The starting design is a 63-residue minibinder, two helices and a short tail, set against a DNA polymerase beta-like N-terminal domain-containing protein from Chloroflexota.

Target: MSRNAEIAAQFDEIADRLLLLGEGWFKVRAYRRAAEVIRTASEDVATLAAEGRLKTLPGVGDAIAQKISDYLATGHIPLLDRLRAQTSDDELALLRAGLAPAQVREVREKVGVTAPEALQAVLAQGKAALSEKTLAALRQALASNVGDGTPPV

Starting binder: MSEEEKARIFREIMKEAEKLLEELKRRGYEEGDEEAKELYEELAEKFFGIYMKYADKYEDDGV

In silico complex, binder last:
């Protein structure tokens, strides 16, 4: 994965985890825009950073530029480290499989587990206390995630 | 007006703009209204431009 692709993926993950936490739509969109701009940039962001030209990229202001520089210098974006401490990889997987953020929260709060194998077991027992929309979305998401280490039922 | 109060007002305005834009998005993308879809895309981008202009100053963590 190129440096641009690596950083774009970091910003997409930031956007996803902000969504899970209920952060504002514009903030999420800012990281989505930054990810797209970085991924499609004609120049390597490492070169742009070394030449002090990161802010020439559309949608890249002081805060985003600092996060790119932090990643290039340390391999980490401190905001993403904090977001990973506040949100689980299983919640992220549900969001990426198509559940809305409110549906992911409903699953977490009402079922109490978000790991795919545990969710499949709960659904098989017919005891999930989920709304019909969330139940349908969850069933669809788990069907599409069969190859994610979960045996087919 | 203090910087703290300006930041609060900025965040409140953007939050209300989000609500209204989500309503327009639903009409456009879920109900198939092509004019609503076009209006949503234009207004969402314009409000986002305003957000980005002030976010480094008024958002809690910058953007």
């Amino acid at each position: 994965m190129s440096r641009n692709a690596e950083i774009a993926a970091q910003f997409d993950e930031i956007a996803d985890r902000l969504l899970l936490l209920g952060e504002g739509w514009f903030k999420v969109r800012a990281y989505r825009r930054a990810a797209e701009v970085i991924r499609t940039a004609s120049e390597d962001v490492a070169t742009l950073a070394a030449e002090g030209r990161l802010k020439t990229l559309p949608g890249v202001g002081d805060a985003i530029a600092q996060k790119i520089s932090d990643y290039l210098a340390t391999g980490h974006i401190p905001l993403l480290d904090r977001l990973r401490a506040q949100t689980s990889d299983d919640e992220l997987a549900l969001l990426r499989a198509g559940l809305a953020p409110a549906q992911v929260r409903e699953v977490r709060e009402k079922v109490g587990v978000t790991a795919p194998e545990a969710l499949q077991a709960v659904l098989a027992q017919g005891k999930a206390a989920l709304s019909e929309k969330t139940l349908a979305a969850l069933r669809q998401a788990l069907a599409s995630n069969v190859g994610d280490g979960t045996p087919p039922v | 007006m203090s910087e703290e109060e300006k930041a609060r007002i900025f965040r409140e305005i953007m939050k209300e703009a989000e609500k209204l834009l989500e309503e327009l998005k639903r009409r456009g993308y879920e109900e198939g209204d092509e004019e609503a879809k076009e209006l949503y895309e234009e207004l969402a981008e314009k409000f986002f431009g305003i957000y980005m202009k002030y976010a480094d100053k008024y958002e809690d963590d910058g953007v």

Binder residues M14, A17, L21, F47, F48 and Y51 surround target F26, while E18 hydrogen-bonds to the backbone of target W25 and F26. Binder E45 pairs with target R29 and R33, and M52 and V63 rest on target A30. Every structure and effect on binding here is computed, not measured. Each mutant is built from and compared with the template, the best binder so far.

Binder L21 and F47 both touch target F26. Is predicted binding diminished in L21N+F47M? Yes, greatly, and the model finds no reliable pose. A polar asparagine probably suits an aromatic neighbour poorly, though the loss of phenylalanine may contribute.

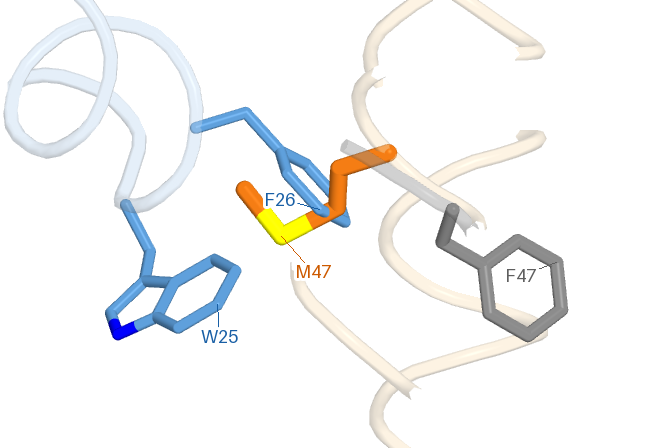
F47M, overlaid on the template's pose beside target W25 and F26, with the old side chain gray, the new one orange and target residues blue. These views use one predicted model apiece and draw its polar contacts as dashes; the discussion ignores those that don't recur across predictions.

Binder E38 has no lasting target contact, and E59 grazes target K27. What is the expected outcome of E38A+E59M? Binding likely improves, and this becomes the template. Neither new residue holds the target, but binder D61 gains a salt bridge to target K27 and V63 reaches target I64. The benefit may come indirectly, from the tail resettling.

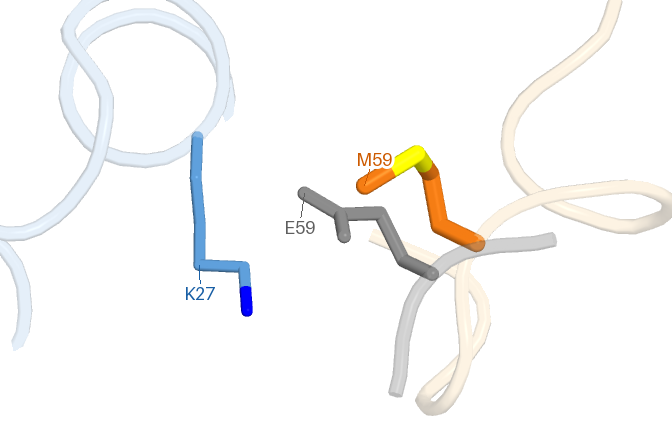
E59M with target K27.

Binder E22 brushes target W25, and A44 sits against it. Does the binder attach better after E22A+A44S? Yes, it is predicted to, and both mutations are carried forward. Binder A22 and Y40 now meet target W25, while S44 only skims target F26 and R29. Trimming a charged side chain may let the tryptophan nestle closer, although the two effects cannot be separated.

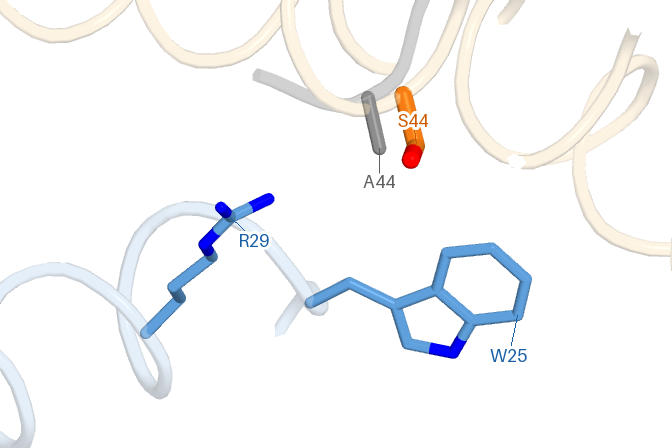
A44S with target W25 and R29.

Binder R8 and E42 have no stable partner on the target. Does R8K+E42I improve affinity? No, predicted affinity is steady, and the template stays. The replacements also stay clear of the target, which probably explains the indifference.

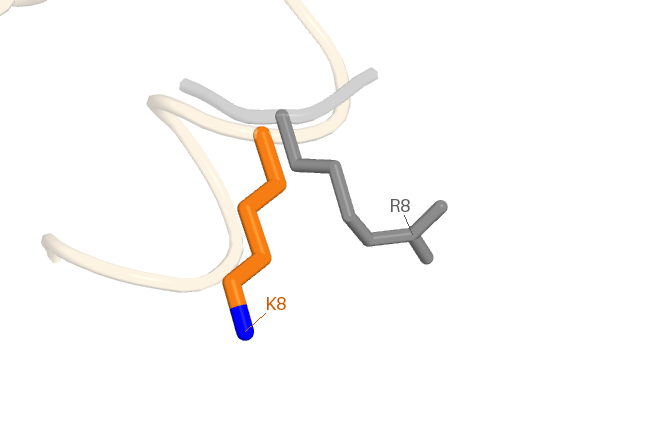
R8K, with no target residue near enough to show.

Binder L21 contacts target W25 and F26, E45 pairs with target R29, and Y51 lies against target F26 and K27. Is binding diminished in L21I+E45Y+Y51Q? Yes, the predicted loss is large, with no dependable pose. Reshaping the leucine, removing a salt bridge and deleting an aromatic ring could each be costly.

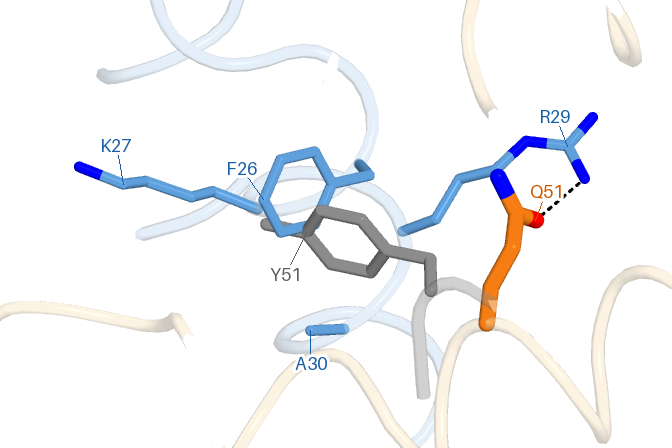
Y51Q with target F26, K27, R29 and A30.

Binder M14 touches target F26, and L21 touches both that ring and target W25. What should be expected of M14L+L21F? Binding is likely impaired. Both new residues reach target F26, but binder F48 loses it, and positions 21, 22 and 40 lose target W25. An extra ring may crowd this cluster.

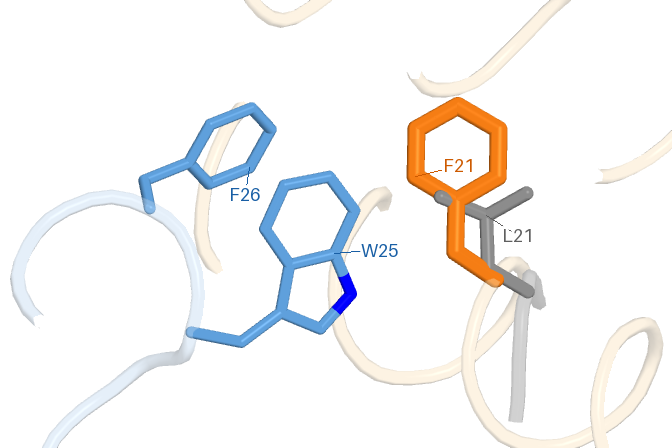
L21F with target W25 and F26.

Binder M52 covers target A30 and G59, and V63 rests on target Y31 and I64. Does M52E+V63A attach better? No, less well in the prediction. Binder E52 turns to a salt bridge with target R33, the alanine makes only glancing contacts, and binder D61 loses target K27. The new charge pair apparently cannot make up for the lost nonpolar packing.

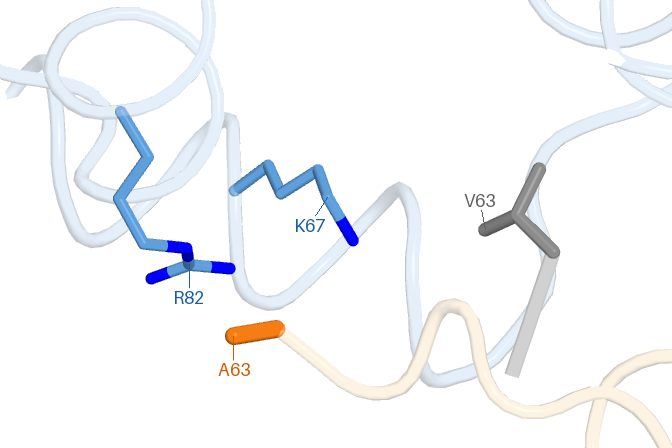
V63A with target K67 and R82, the old binder overlaid on the new pose.

Neither E41 nor K46 of the binder keeps contact with the target. Does E41L+K46I improve affinity? No, computed affinity is about the same, so neither is kept. Both new side chains remain outside the interface, where added hydrophobicity presumably has little to offer.

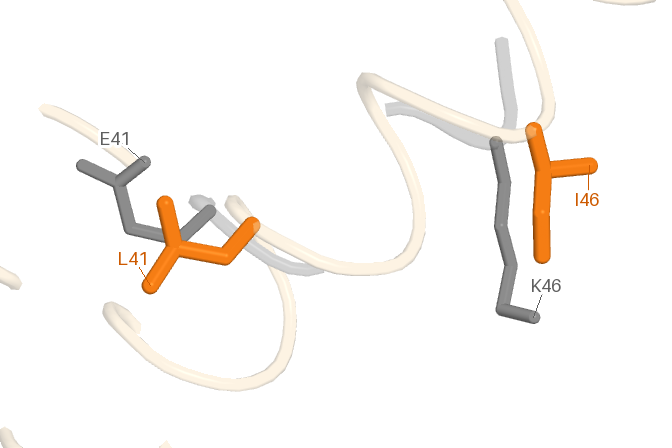
E41L+K46I, with no target residue close enough to draw.

Binder I9 and I13, on the first helix, also lack steady target contacts. Is binding diminished in I9L+I13V? No, predicted binding is comparable, and the template stands. Neither replacement engages the target. Binder E18 loses its hydrogen bond to target F26, apparently at little cost.

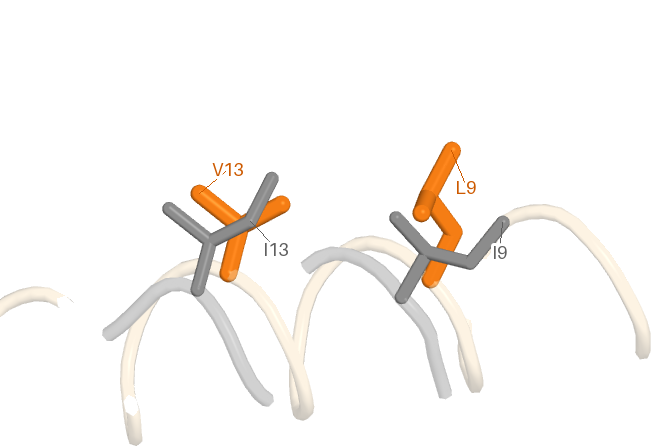
I9L+I13V, with no target residue in range.

Binder K25 grazes target W25, F48 spans target F26, R29, A30 and R33, and V63 meets target Y31 and I64. What is the expected outcome of K25E+F48H+V63T? Binding is likely much impaired. Binder E25 holds nothing, H48 misses target F26, and T63 merely brushes target K67. More polar side chains at 48 and 63 probably weaken two hydrophobic contact points at once.

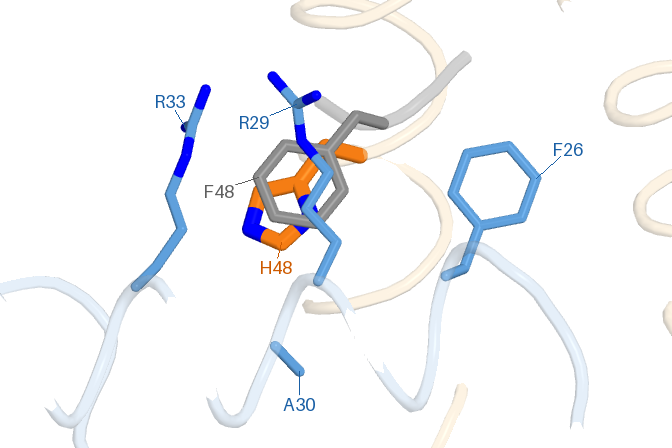
F48H with target F26, R29, A30 and R33.

Binder M14 and F48 flank target F26, with F48 extending to target R33, while D56 lies near the like-charged target D62. Does M14I+F48L+D56K attach better? No, far less well, according to the model. Binder I14 and L48 keep their predecessors' partners, and K56 finds none. E18 and A22 of the binder lose some contacts, but these hardly explain so large a drop. Leucine may fill the space less well than a flat ring.

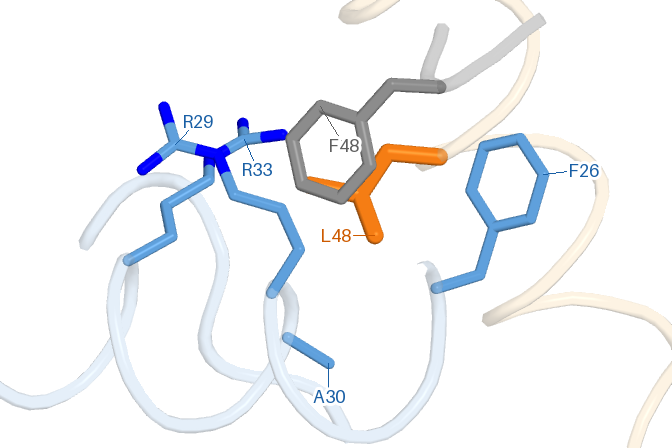
F48L with target F26, R29, A30 and R33.

Binder E18 lies along target G24, W25 and F26, bonding to the backbone of the latter two, and L21 touches both aromatic residues. Does E18Q+L21M improve affinity? No, predicted affinity drops. Binder Q18 keeps only the hydrogen bond to target W25, and M21 just grazes that tryptophan. A carboxylate may suit the exposed backbone at the start of a target helix better than an amide, though the looser packing could equally be responsible.

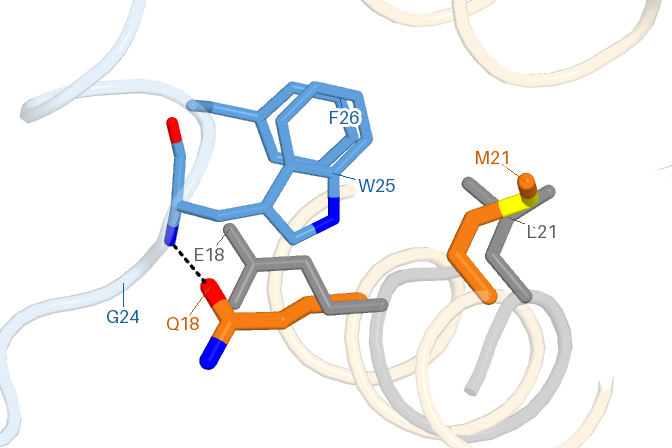
E18Q+L21M with target G24, W25 and F26.

Binder L21 bridges target W25 and F26, and F48 stretches from target F26 to R33. Is binding diminished in L21F+F48I? Yes, the computed drop is large. Binder F21 keeps both partners, but I48 touches only target W25 and R29. A short, branched side chain seems unable to cover the phenylalanine's footprint, and a ring at 21 does not rescue it.

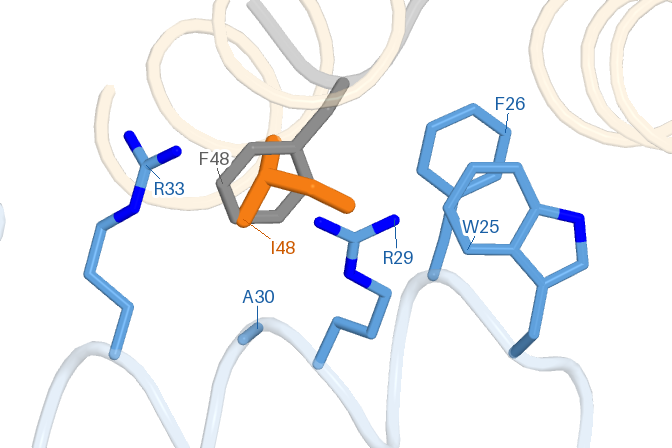
F48I with target W25, F26, R29, A30 and R33.

Binder I9 has no regular target contact, F47 touches target F26, and V63 sits on target Y31 and I64. What should be expected of I9R+F47L+V63P? Binding likely improves, and all three enter the template. Binder R9 stays off the target and L47 retains target F26. P63 keeps the valine's partners while adding target A30 and a backbone hydrogen bond to target K27. Proline may steady the tail, though the gain belongs to the set.

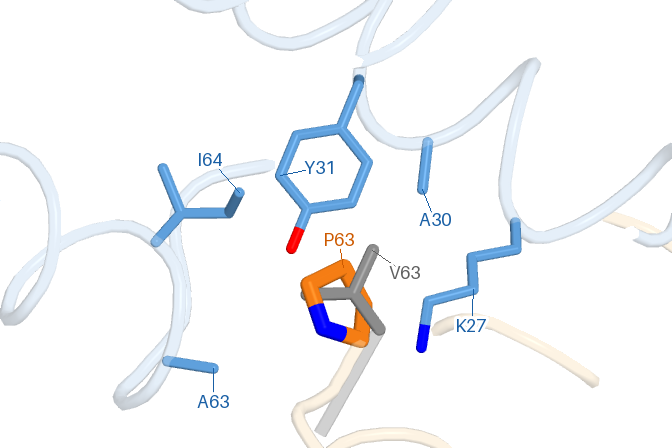
V63P with target K27, A30, Y31, A63 and I64.

Binder R11 is clear of the target, L47 meets target F26, and P63 engages target K27, A30, Y31 and I64. Does R11Q+L47F+P63V attach better? No, it is predicted to attach less well. Binder Q11 stays clear and F47 still touches target F26, but V63 loses target A30, and the backbone bonds from binder positions 60 and 63 to target K27 disappear. This supports the earlier leucine and proline as a pair without distinguishing them.

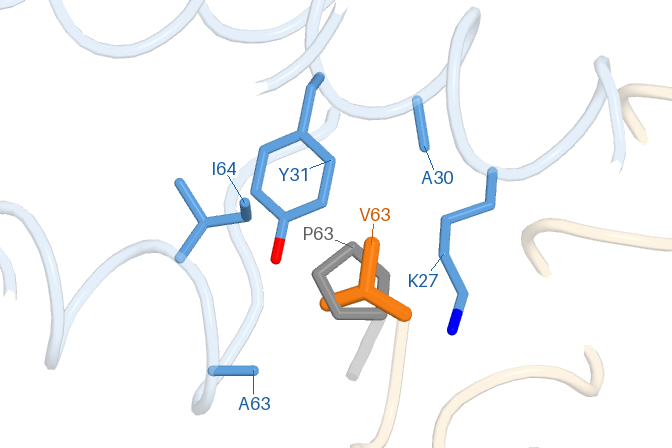
P63V with target K27, A30, Y31, A63 and I64.

Binder A17 touches target F26, as does F48, which also covers target R29, A30 and R33. Does A17L+F48I improve affinity? No, modelled affinity falls sharply. The pose shifts: binder L17 touches target F26, I48 trades target F26 and A30 for W25, and E18 loses much of its grip. Added bulk at 17 and a missing ring at 48 probably distort the pocket.

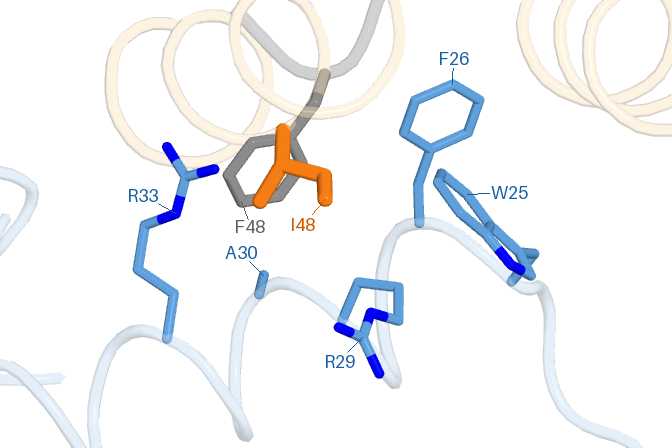
F48I with target W25, F26, R29, A30 and R33.

Binder Y51 leans on target F26 and K27, and M52 on target A30 and G59. Is binding diminished in Y51R+M52P? Yes, severely in the prediction, which yields no trustworthy pose. Arginine puts a positive charge near the target's lysine, and proline tends to break a helix, so either could disrupt the site.

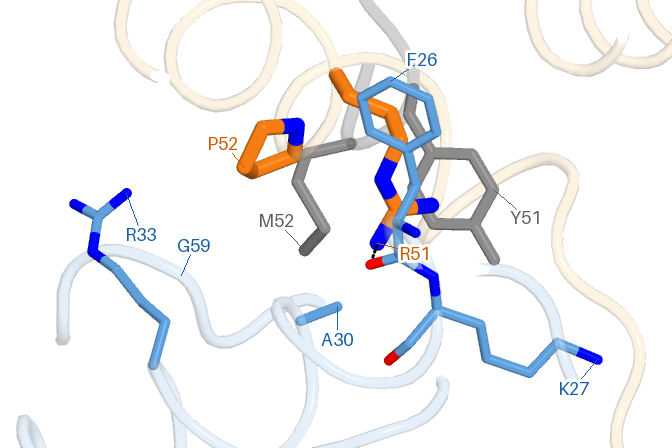
Y51R+M52P with target F26, K27, A30, R33 and G59.

Binder L47 contacts target F26, while M52 reaches target A30 and G59. What is the expected outcome of L47F+M52L? Binding is likely impaired. Binder F47 keeps its partner, but L52 only skims target A30 and R33, and binder D60 loses its backbone bond to target K27. Leucine may lack methionine's reach, although restoring F47 could also be costly.

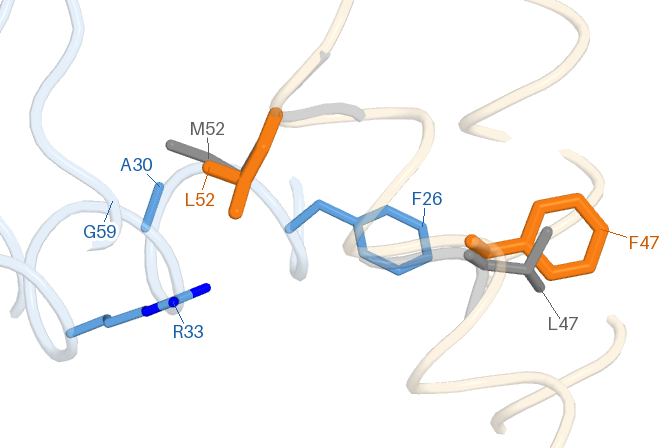
L47F+M52L with target F26, A30, R33 and G59.

The best design is therefore the template carrying I9R+E22A+E38A+A44S+F47L+E59M+V63P. It is predicted to bind far better than the start, with a confidently modelled interface.

Final binder: MSEEEKARRFREIMKEAEKLLAELKRRGYEEGDEEAKALYEELSEKLFGIYMKYADKYMDDGP

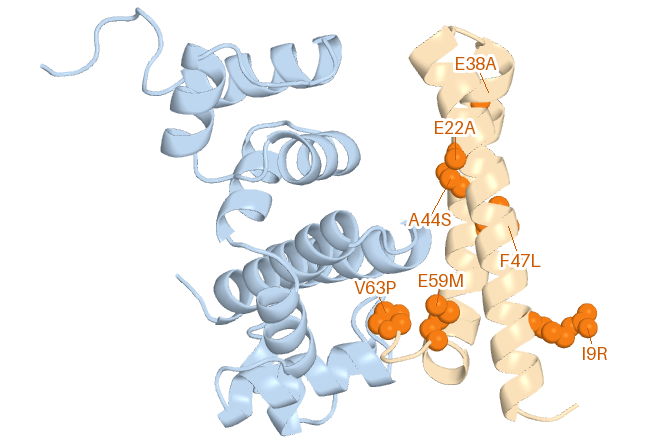
The final complex, with the target pale blue, the binder pale orange and side chains that differ from the start as orange spheres.

The predictions favor a snug hydrophobic pocket around target F26, built from binder M14, A17, L21, L47, F48 and Y51. Every mutant replacing L21, F48, Y51 or M52 fares worse, though always with other mutations present. That suggests leucine at 21, aromatic rings at 48 and 51, and a long, flexible nonpolar side chain at 52 to reach target A30 and G59.

At the edges, the favored design has glutamate at 18 for the backbone of target W25, glutamate at 45 for target R29, and small residues at 22 and 44. Its tail sets P63 against target A30, Y31 and I64, bonds through its backbone to target K27, and pairs D61 with target K67 and R82. The predictions argue against polar substitutions or extra bulk in the pocket and against proline within the second helix, while hydrophobic residues added away from the interface bring no evident gain.